The target was a bacterial PD(D/E)XK endonuclease domain-containing protein.

Target sequence: MSGIPIASKMLGDAGEHYALSQLTFAGKPAMKMPEGWEGYDLAYESGTGLVRISVKTRSESEGWSTSRWFTFDDRRECEWIVFVFKPKSGVLRSWILPFAAACRLANQPGPRRKNAHIRDLSWAKLNTPPLSQYESNWNLERGGS

Starting minibinder sequence: MEKTNEELLKEAKEILERYKKDGYTSKEDIKRLAQILHIIDARGDFDNYPIDDDIFDLVTENQ

All structures and binding effects described here were predicted by computation, and none was measured.

## Trial 1: Ile51 to Arg

Ile51, in the binder's third helix, lay against the target's Trp69 and was changed to Arg. The predicted effect was to weaken binding, so the starting design remained the incumbent. The variant could not be placed reliably on the target. A long, charged side chain was probably a poor replacement for a compact hydrophobic one beside the tryptophan ring.

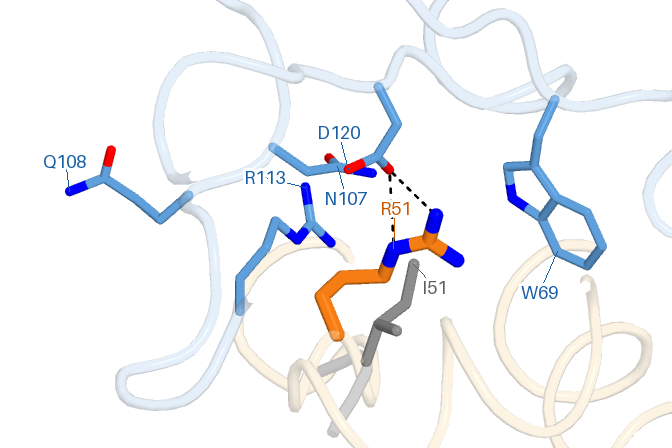
Ile51 to Arg near target Trp69, Asn107 and Arg113, with the old side chain in gray, the new one in orange and target residues in blue. Dashes in these pictures mark polar contacts in a single prediction; the text goes by what most predictions agree on, which may be fewer bonds.

## Trial 2: Asp53 to Ser and Phe56 to Tyr

Both substitutions fell in the third helix. Binder Asp53 had hydrogen-bonded to the target backbone at Gly110, Arg112 and Arg113 and formed a salt bridge with Arg113. Binder Phe56 had rested against target Trp69, Thr71, Arg113, Ile118 and Asp120.

Given this pair, the variant was expected to fall short of the incumbent and was set aside. Its binding mode was uncertain. Ser removed a charge and Tyr added a hydroxyl at a closely surrounded position, but the loss could not be assigned to either alone.

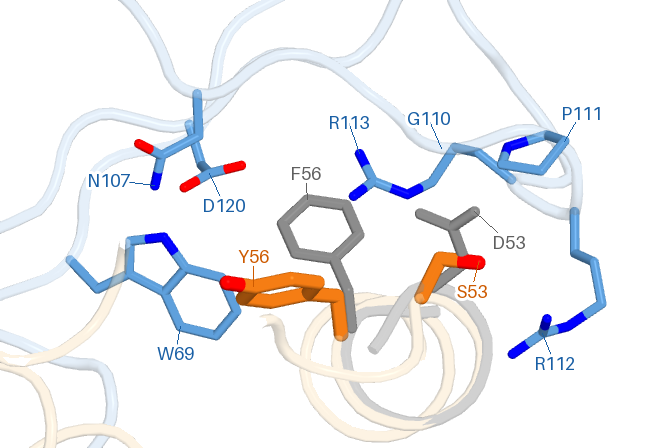
Asp53 to Ser and Phe56 to Tyr, laid onto the earlier design's pose, near target Trp69, Gly110, Arg112, Arg113 and Asp120.

## Trial 3: Gln35 to Leu

Gln35, in the binder's second helix, touched target Trp64 and was replaced by Leu. The prediction indicated no real difference in affinity, and the incumbent stood. Leucine can suit an aromatic neighbor, but the modelled complex was too uncertain to show whether it kept that contact.

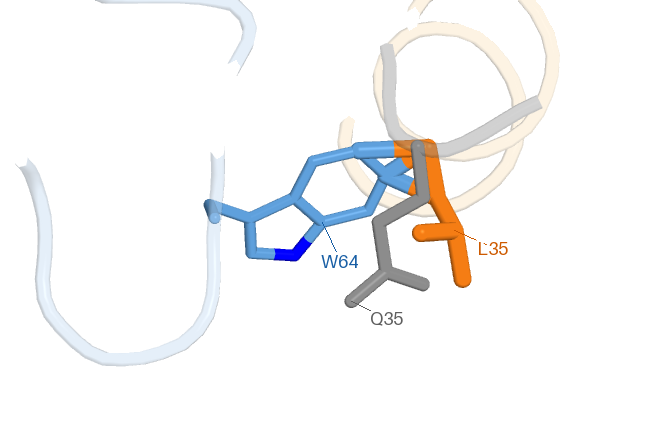
Gln35 to Leu beside target Trp64.

## Trial 4: Phe46 to Ala

Phe46, in the loop between the binder's second and third helices, contacted target Ser122. The binder bearing Ala here was predicted to perform like the incumbent and was not carried forward. Ala46 made no lasting contact with the target, while binder Asp41 settled against Ser122. In this pose the phenyl ring apparently contributed little.

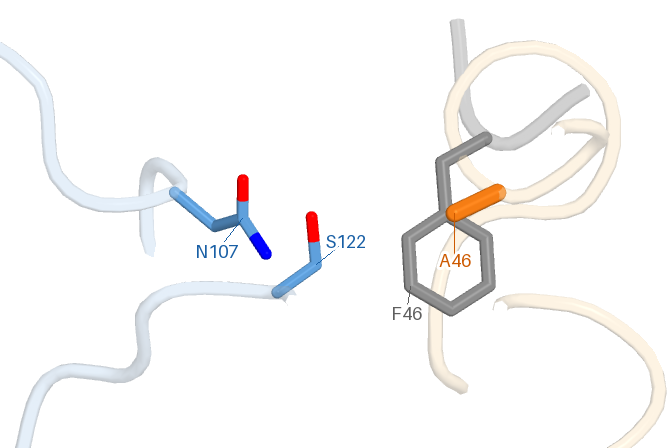
Phe46 to Ala near target Asn107 and Ser122.

## Trial 5: Ala42 to Asp and Asp53 to Ser

Ala42, in the binder's second helix, had no persistent target contact. Binder Asp53 engaged the target's Gly110–Arg113 loop through backbone hydrogen bonds and a salt bridge. The two substitutions together were a predicted gain for binding, and the variant became the incumbent.

Asp42 formed a salt bridge with target Arg68. Ser53 kept the hydrogen bond to the Gly110 backbone and lay against target Pro109 and Arg113. The pose also shifted: binder Lys31 reached target Trp64, binder His38 bonded to the target's Ser65 backbone, and binder Lys20 came near the like charge of target Arg112. Binder Asp41 lost its bonds to the backbone of target Trp123 and Ala124, and binder Phe46 left target Ser122.

The new charge pair was a plausible source of the gain, although neither substitution was tested alone. Ser53 had also been present in trial 2, so its outcome evidently varied with the accompanying substitution.

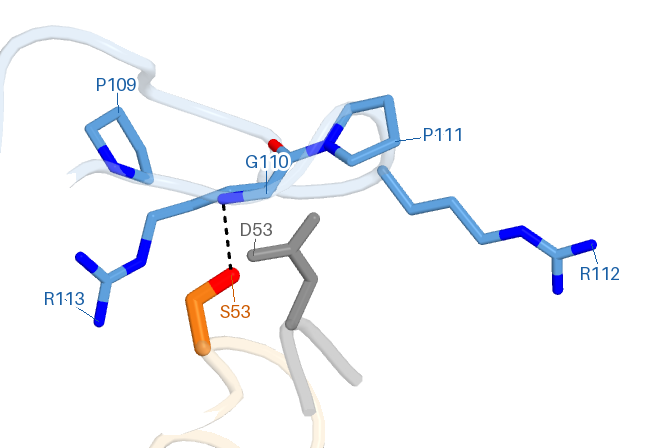
Asp53 to Ser beside the target loop from Pro109 to Arg113.

## Trial 6: Asp52 to Asn

Asp52, in the binder's third helix, had paired with target Arg112 in the starting design but had no stable target contact in the incumbent. The variant with Asn was computed to be the better binder and took over as incumbent.

Asn52 also stayed clear of the target. Binder Ser53 gained a hydrogen bond to the backbone of target Gln108, and binder His38 lost one to target Arg68. These contacts did not clearly explain the gain. Removing a charge from the acidic run of binder residues 52 to 54 may have eased local repulsion.

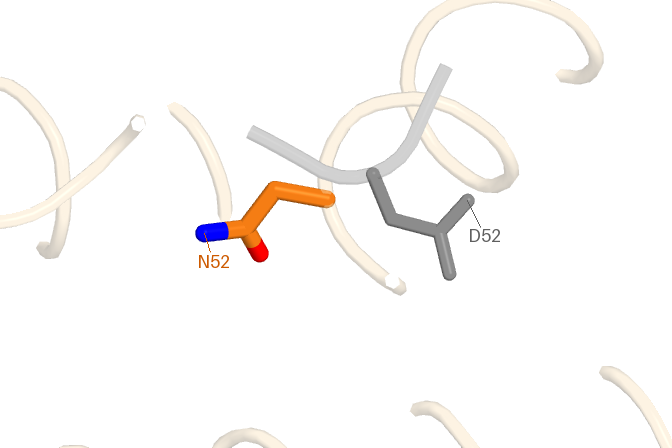
Asp52 to Asn, with no target residue close enough to be drawn.

## Trial 7: Gln35 to Asp

Binder Gln35, still lying against target Trp64, was changed to Asp. This substitution was predicted to weaken binding greatly and was dropped. No dependable complex emerged. A short, charged side chain probably covered the indole ring poorly, and Asp is also less favorable than Gln within a helix.

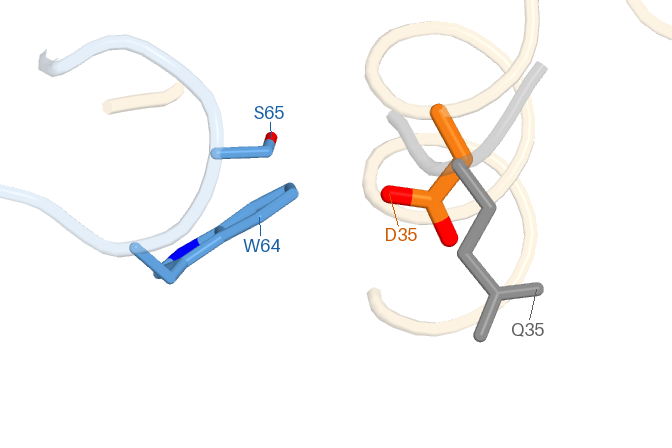
Gln35 to Asp near target Trp64 and Ser65.

## Trial 8: Gln35 to Leu

Leu was tried again in place of binder Gln35, the neighbor of target Trp64, now alongside Asp42, Asn52 and Ser53. The variant was expected to fall far short of the incumbent and was not kept.

Its placement was again uncertain, so no contacts explained the difference from the neutral result in trial 3. The shifted pose may have relied more on glutamine's long, uncharged but polar side chain, which neither Leu nor Asp reproduced.

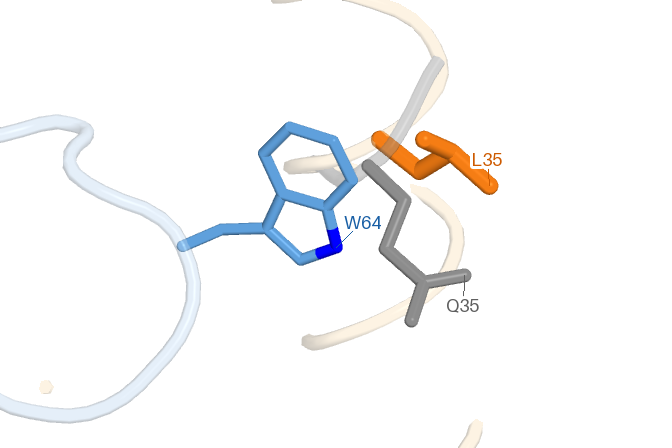
Gln35 to Leu next to target Trp64.

## Trial 9: Asp41 to Asn and Asp54 to Glu

Asp41, in the binder's second helix, formed a salt bridge with target Arg68, touched Trp69 and hydrogen-bonded to Ser122. Asp54, in the third helix, lay against target Arg112. The prediction for the pair was a large loss in affinity, and the incumbent was retained.

Asn41 kept the Trp69 and Ser122 contacts but lost the salt bridge, and Glu54 lay against target Pro111 instead of Arg112. Binder Tyr19 picked up target Arg112, and binder Asp57 bonded to the target's Arg113 backbone. However, binder Leu37, Phe56 and Val59 lost contact with target Trp69, Thr71 and Thr66, respectively. The missing charge and looser packing were likely causes, though the two substitutions could not be separated.

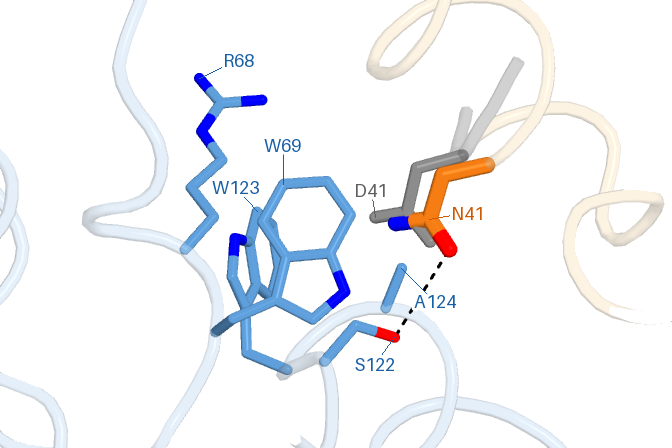
Asp41 to Asn among target Arg68, Trp69, Ser122, Trp123 and Ala124.

## Trial 10: Asp41 to Tyr and Asp57 to Tyr

Binder Asp41 engaged target Arg68, Trp69 and Ser122, while Asp57, in the binder's third helix, formed a salt bridge with target Arg113. The binder bearing Tyr at both positions was predicted to underperform the incumbent by a wide margin and was discarded.

It had no well-defined position on the target. Each substitution exchanged an arginine's acidic partner for a bulky neutral ring, and either or both could have been responsible.

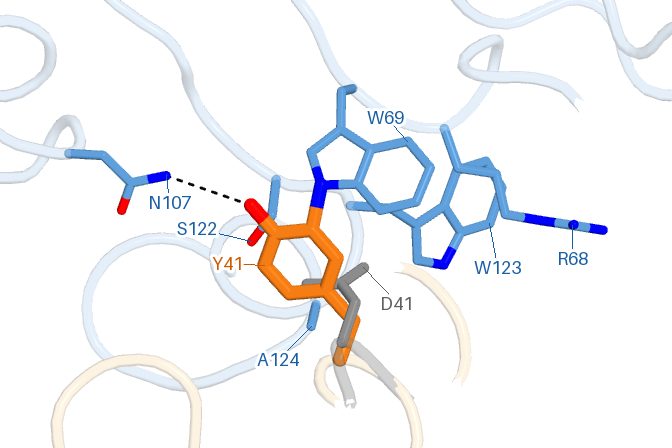
Asp41 to Tyr near target Arg68, Trp69, Asn107 and Ser122.

## Trial 11: Phe56 to Asp

Binder Phe56, seated against target Thr66, Trp69, Thr71 and Asp120, was replaced by Asp. The substitution was a heavy predicted loss for binding, leaving the incumbent unchanged. The model did not settle on a credible complex. Asp probably gave up the ring's nonpolar packing while bringing a negative charge close to the target's Asp120.

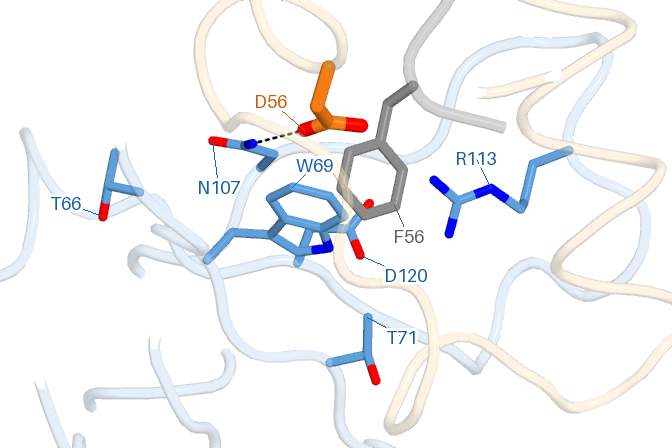
Phe56 to Asp near target Thr66, Trp69, Thr71 and Asp120.

## Trial 12: His38 to Asn

His38, in the binder's second helix, touched target Trp64, Arg68 and Trp69 and hydrogen-bonded to the Ser65 backbone. The Asn variant was computed to be a much worse binder than the incumbent and was rejected. It could not be positioned with confidence. Asn can mimic some of histidine's hydrogen bonding, but it likely lacked the reach and ring surface needed among the tryptophans and the arginine.

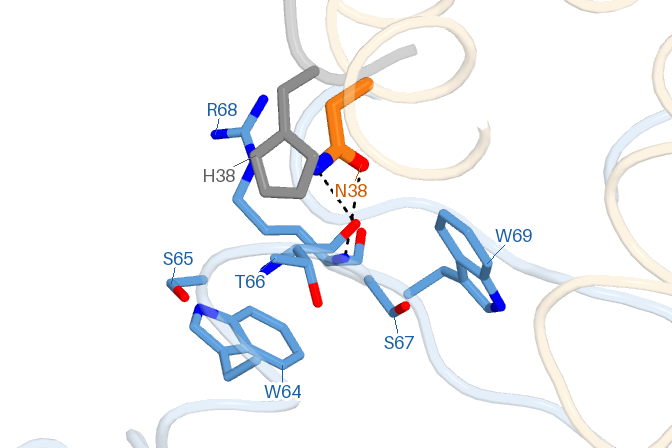
His38 to Asn beside the target loop from Trp64 to Trp69.

## Trial 13: Phe46 to Met

Binder Phe46, which by this stage lay against target Trp69 and Asn107, was changed to Met. The predicted effect was to strengthen binding greatly, and this variant became the incumbent.

Met46 kept the same neighbors. Binder Ala34 gained contact with target Ser65, binder Asp41 recovered its bond to the target's Trp123 backbone, and binder Asp54 formed a salt bridge with target Arg112. Backbone hydrogen bonds from binder Ser53 to target Gln108, and from binder Gln63 to target Trp64 and Thr66, were lost. The flexible methionine may have fitted the site better than the rigid ring, letting the nearby helices seat more favorably.

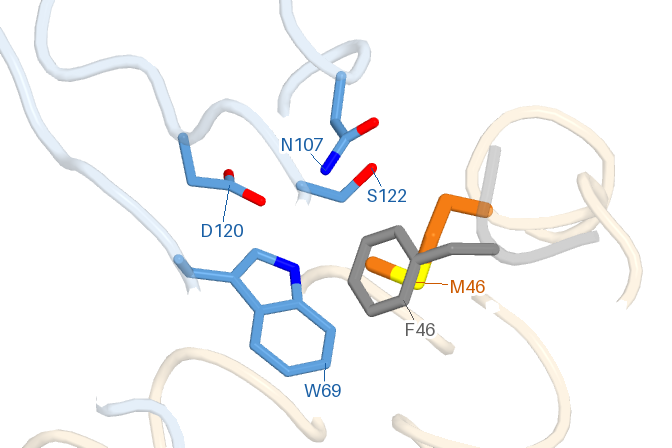
Phe46 to Met near target Trp69, Asn107, Asp120 and Ser122.

## Trial 14: Asp41 to Ser and Met46 to Leu

Binder Asp41 now paired with target Arg68, touched Trp69 and Ala124, and hydrogen-bonded to Ser122 and the backbone of Trp123 and Ala124. Binder Met46 contacted target Trp69 and Asn107. With both substitutions, the variant was expected to bind far less well than the incumbent, which stayed in place.

No reliable arrangement was found. The short, neutral Ser probably could not sustain the polar network, and the branched Leu may have fitted less well than Met, but their separate effects were unknown.

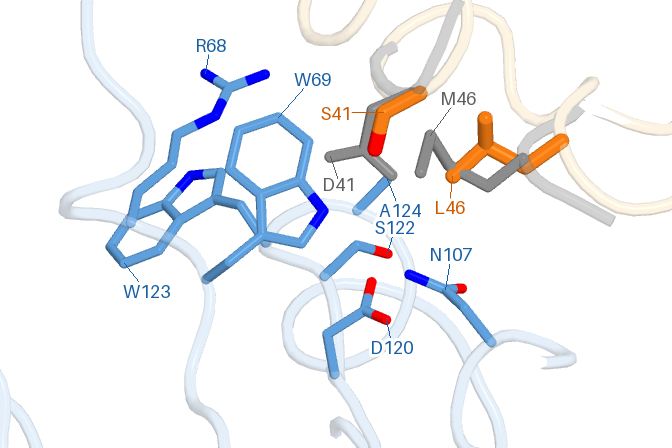
Asp41 to Ser and Met46 to Leu, laid onto the earlier design's pose, near target Arg68, Trp69, Asn107 and Ser122.

## Trial 15: Phe56 to Val

Val was substituted for binder Phe56, which contacted target Thr66, Trp69, Thr71 and Asp120. The prediction pointed to a sharp drop in affinity, and the substitution was not adopted.

Val56 reached only Trp69. Binder Met46 also lost target Asn107, and binder Asp54 lost its salt bridge with target Arg112. Hydrophobicity alone appeared insufficient, with Val too small to span the site.

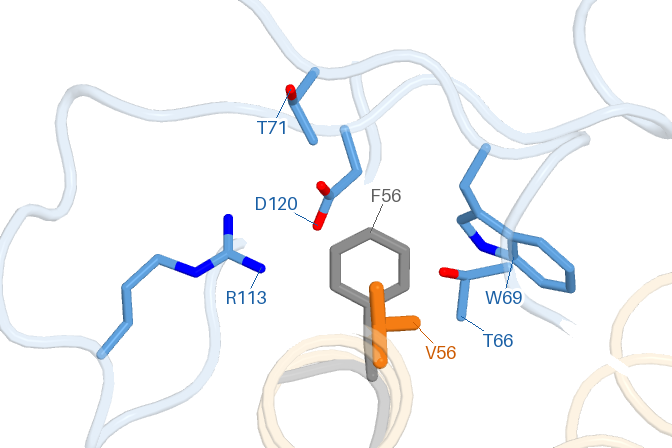
Phe56 to Val near target Thr66, Trp69, Thr71 and Asp120.

## Trial 16: Phe56 to Gln

Binder Phe56, with the same target neighbors, was changed to Gln. The binder bearing it was predicted to perform far below the incumbent and was not retained.

Gln56 touched target Trp69 and Asp120 but neither threonine. In the second helix, binder Ala34 and His38 lost their contacts with target Ser65, and binder Asp41 moved off target Trp69. Together with the Asp and Val results, this suggested that the site needed a broad nonpolar ring that also helped to hold the rest of the interface in place.

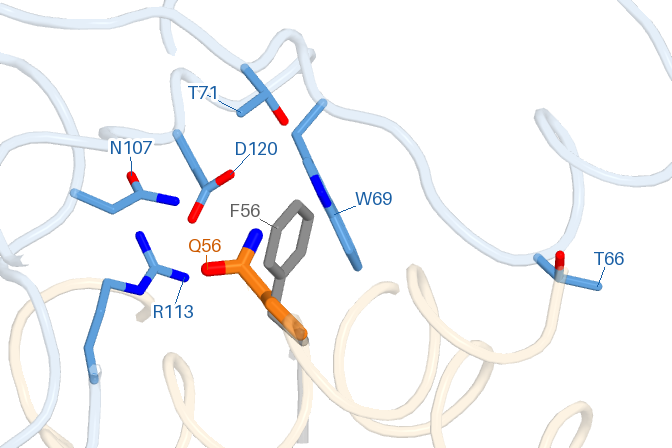
Phe56 to Gln among target Thr66, Trp69, Thr71, Arg113 and Asp120.

## Final design and target preferences

The best design came from trial 13 and carried Ala42 to Asp, Phe46 to Met, Asp52 to Asn and Asp53 to Ser. It was predicted to bind far better than the starting design, with a confidently modelled interface.

Final minibinder sequence: MEKTNEELLKEAKEILERYKKDGYTSKEDIKRLAQILHIIDDRGDMDNYPINSDIFDLVTENQ

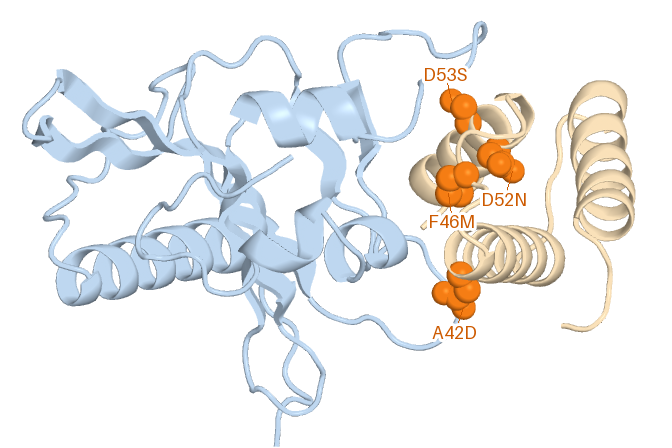
The whole final complex, with the target in pale blue, the binder in pale orange and side chains that differ from the start as orange spheres.

The predictions favored close packing around the target's Trp69, supplied by binder Leu37, His38, Asp41, Met46 and Phe56. Single substitutions gave the clearest support to a phenyl ring at binder position 56, histidine at 38 and a flexible methionine at 46. In the later pose, they also favored Gln at binder position 35 beside target Trp64 and neutral Asn at 52, just outside the interface.

Around this core, the favored design matched target arginines with binder acids: Asp41 and Asp42 with Arg68, Asp54 with Arg112, and Asp57 with Arg113. Binder Asp41 also bonded to the target's Ser122–Ala124 segment, binder Asp47 paired with target Lys125, and the small binder Ser53 bonded to the target's Gly110 backbone. Support for these residues was less direct, coming from paired substitutions or modelled contacts alone.

The predictions argued against small or polar replacements for binder Phe56, Asn at 38, Asp or Leu at 35 in the later pose, and Arg at 51 in the starting pose. Every variant lacking the acid at binder position 41 was also predicted to bind far worse, although each carried a second substitution.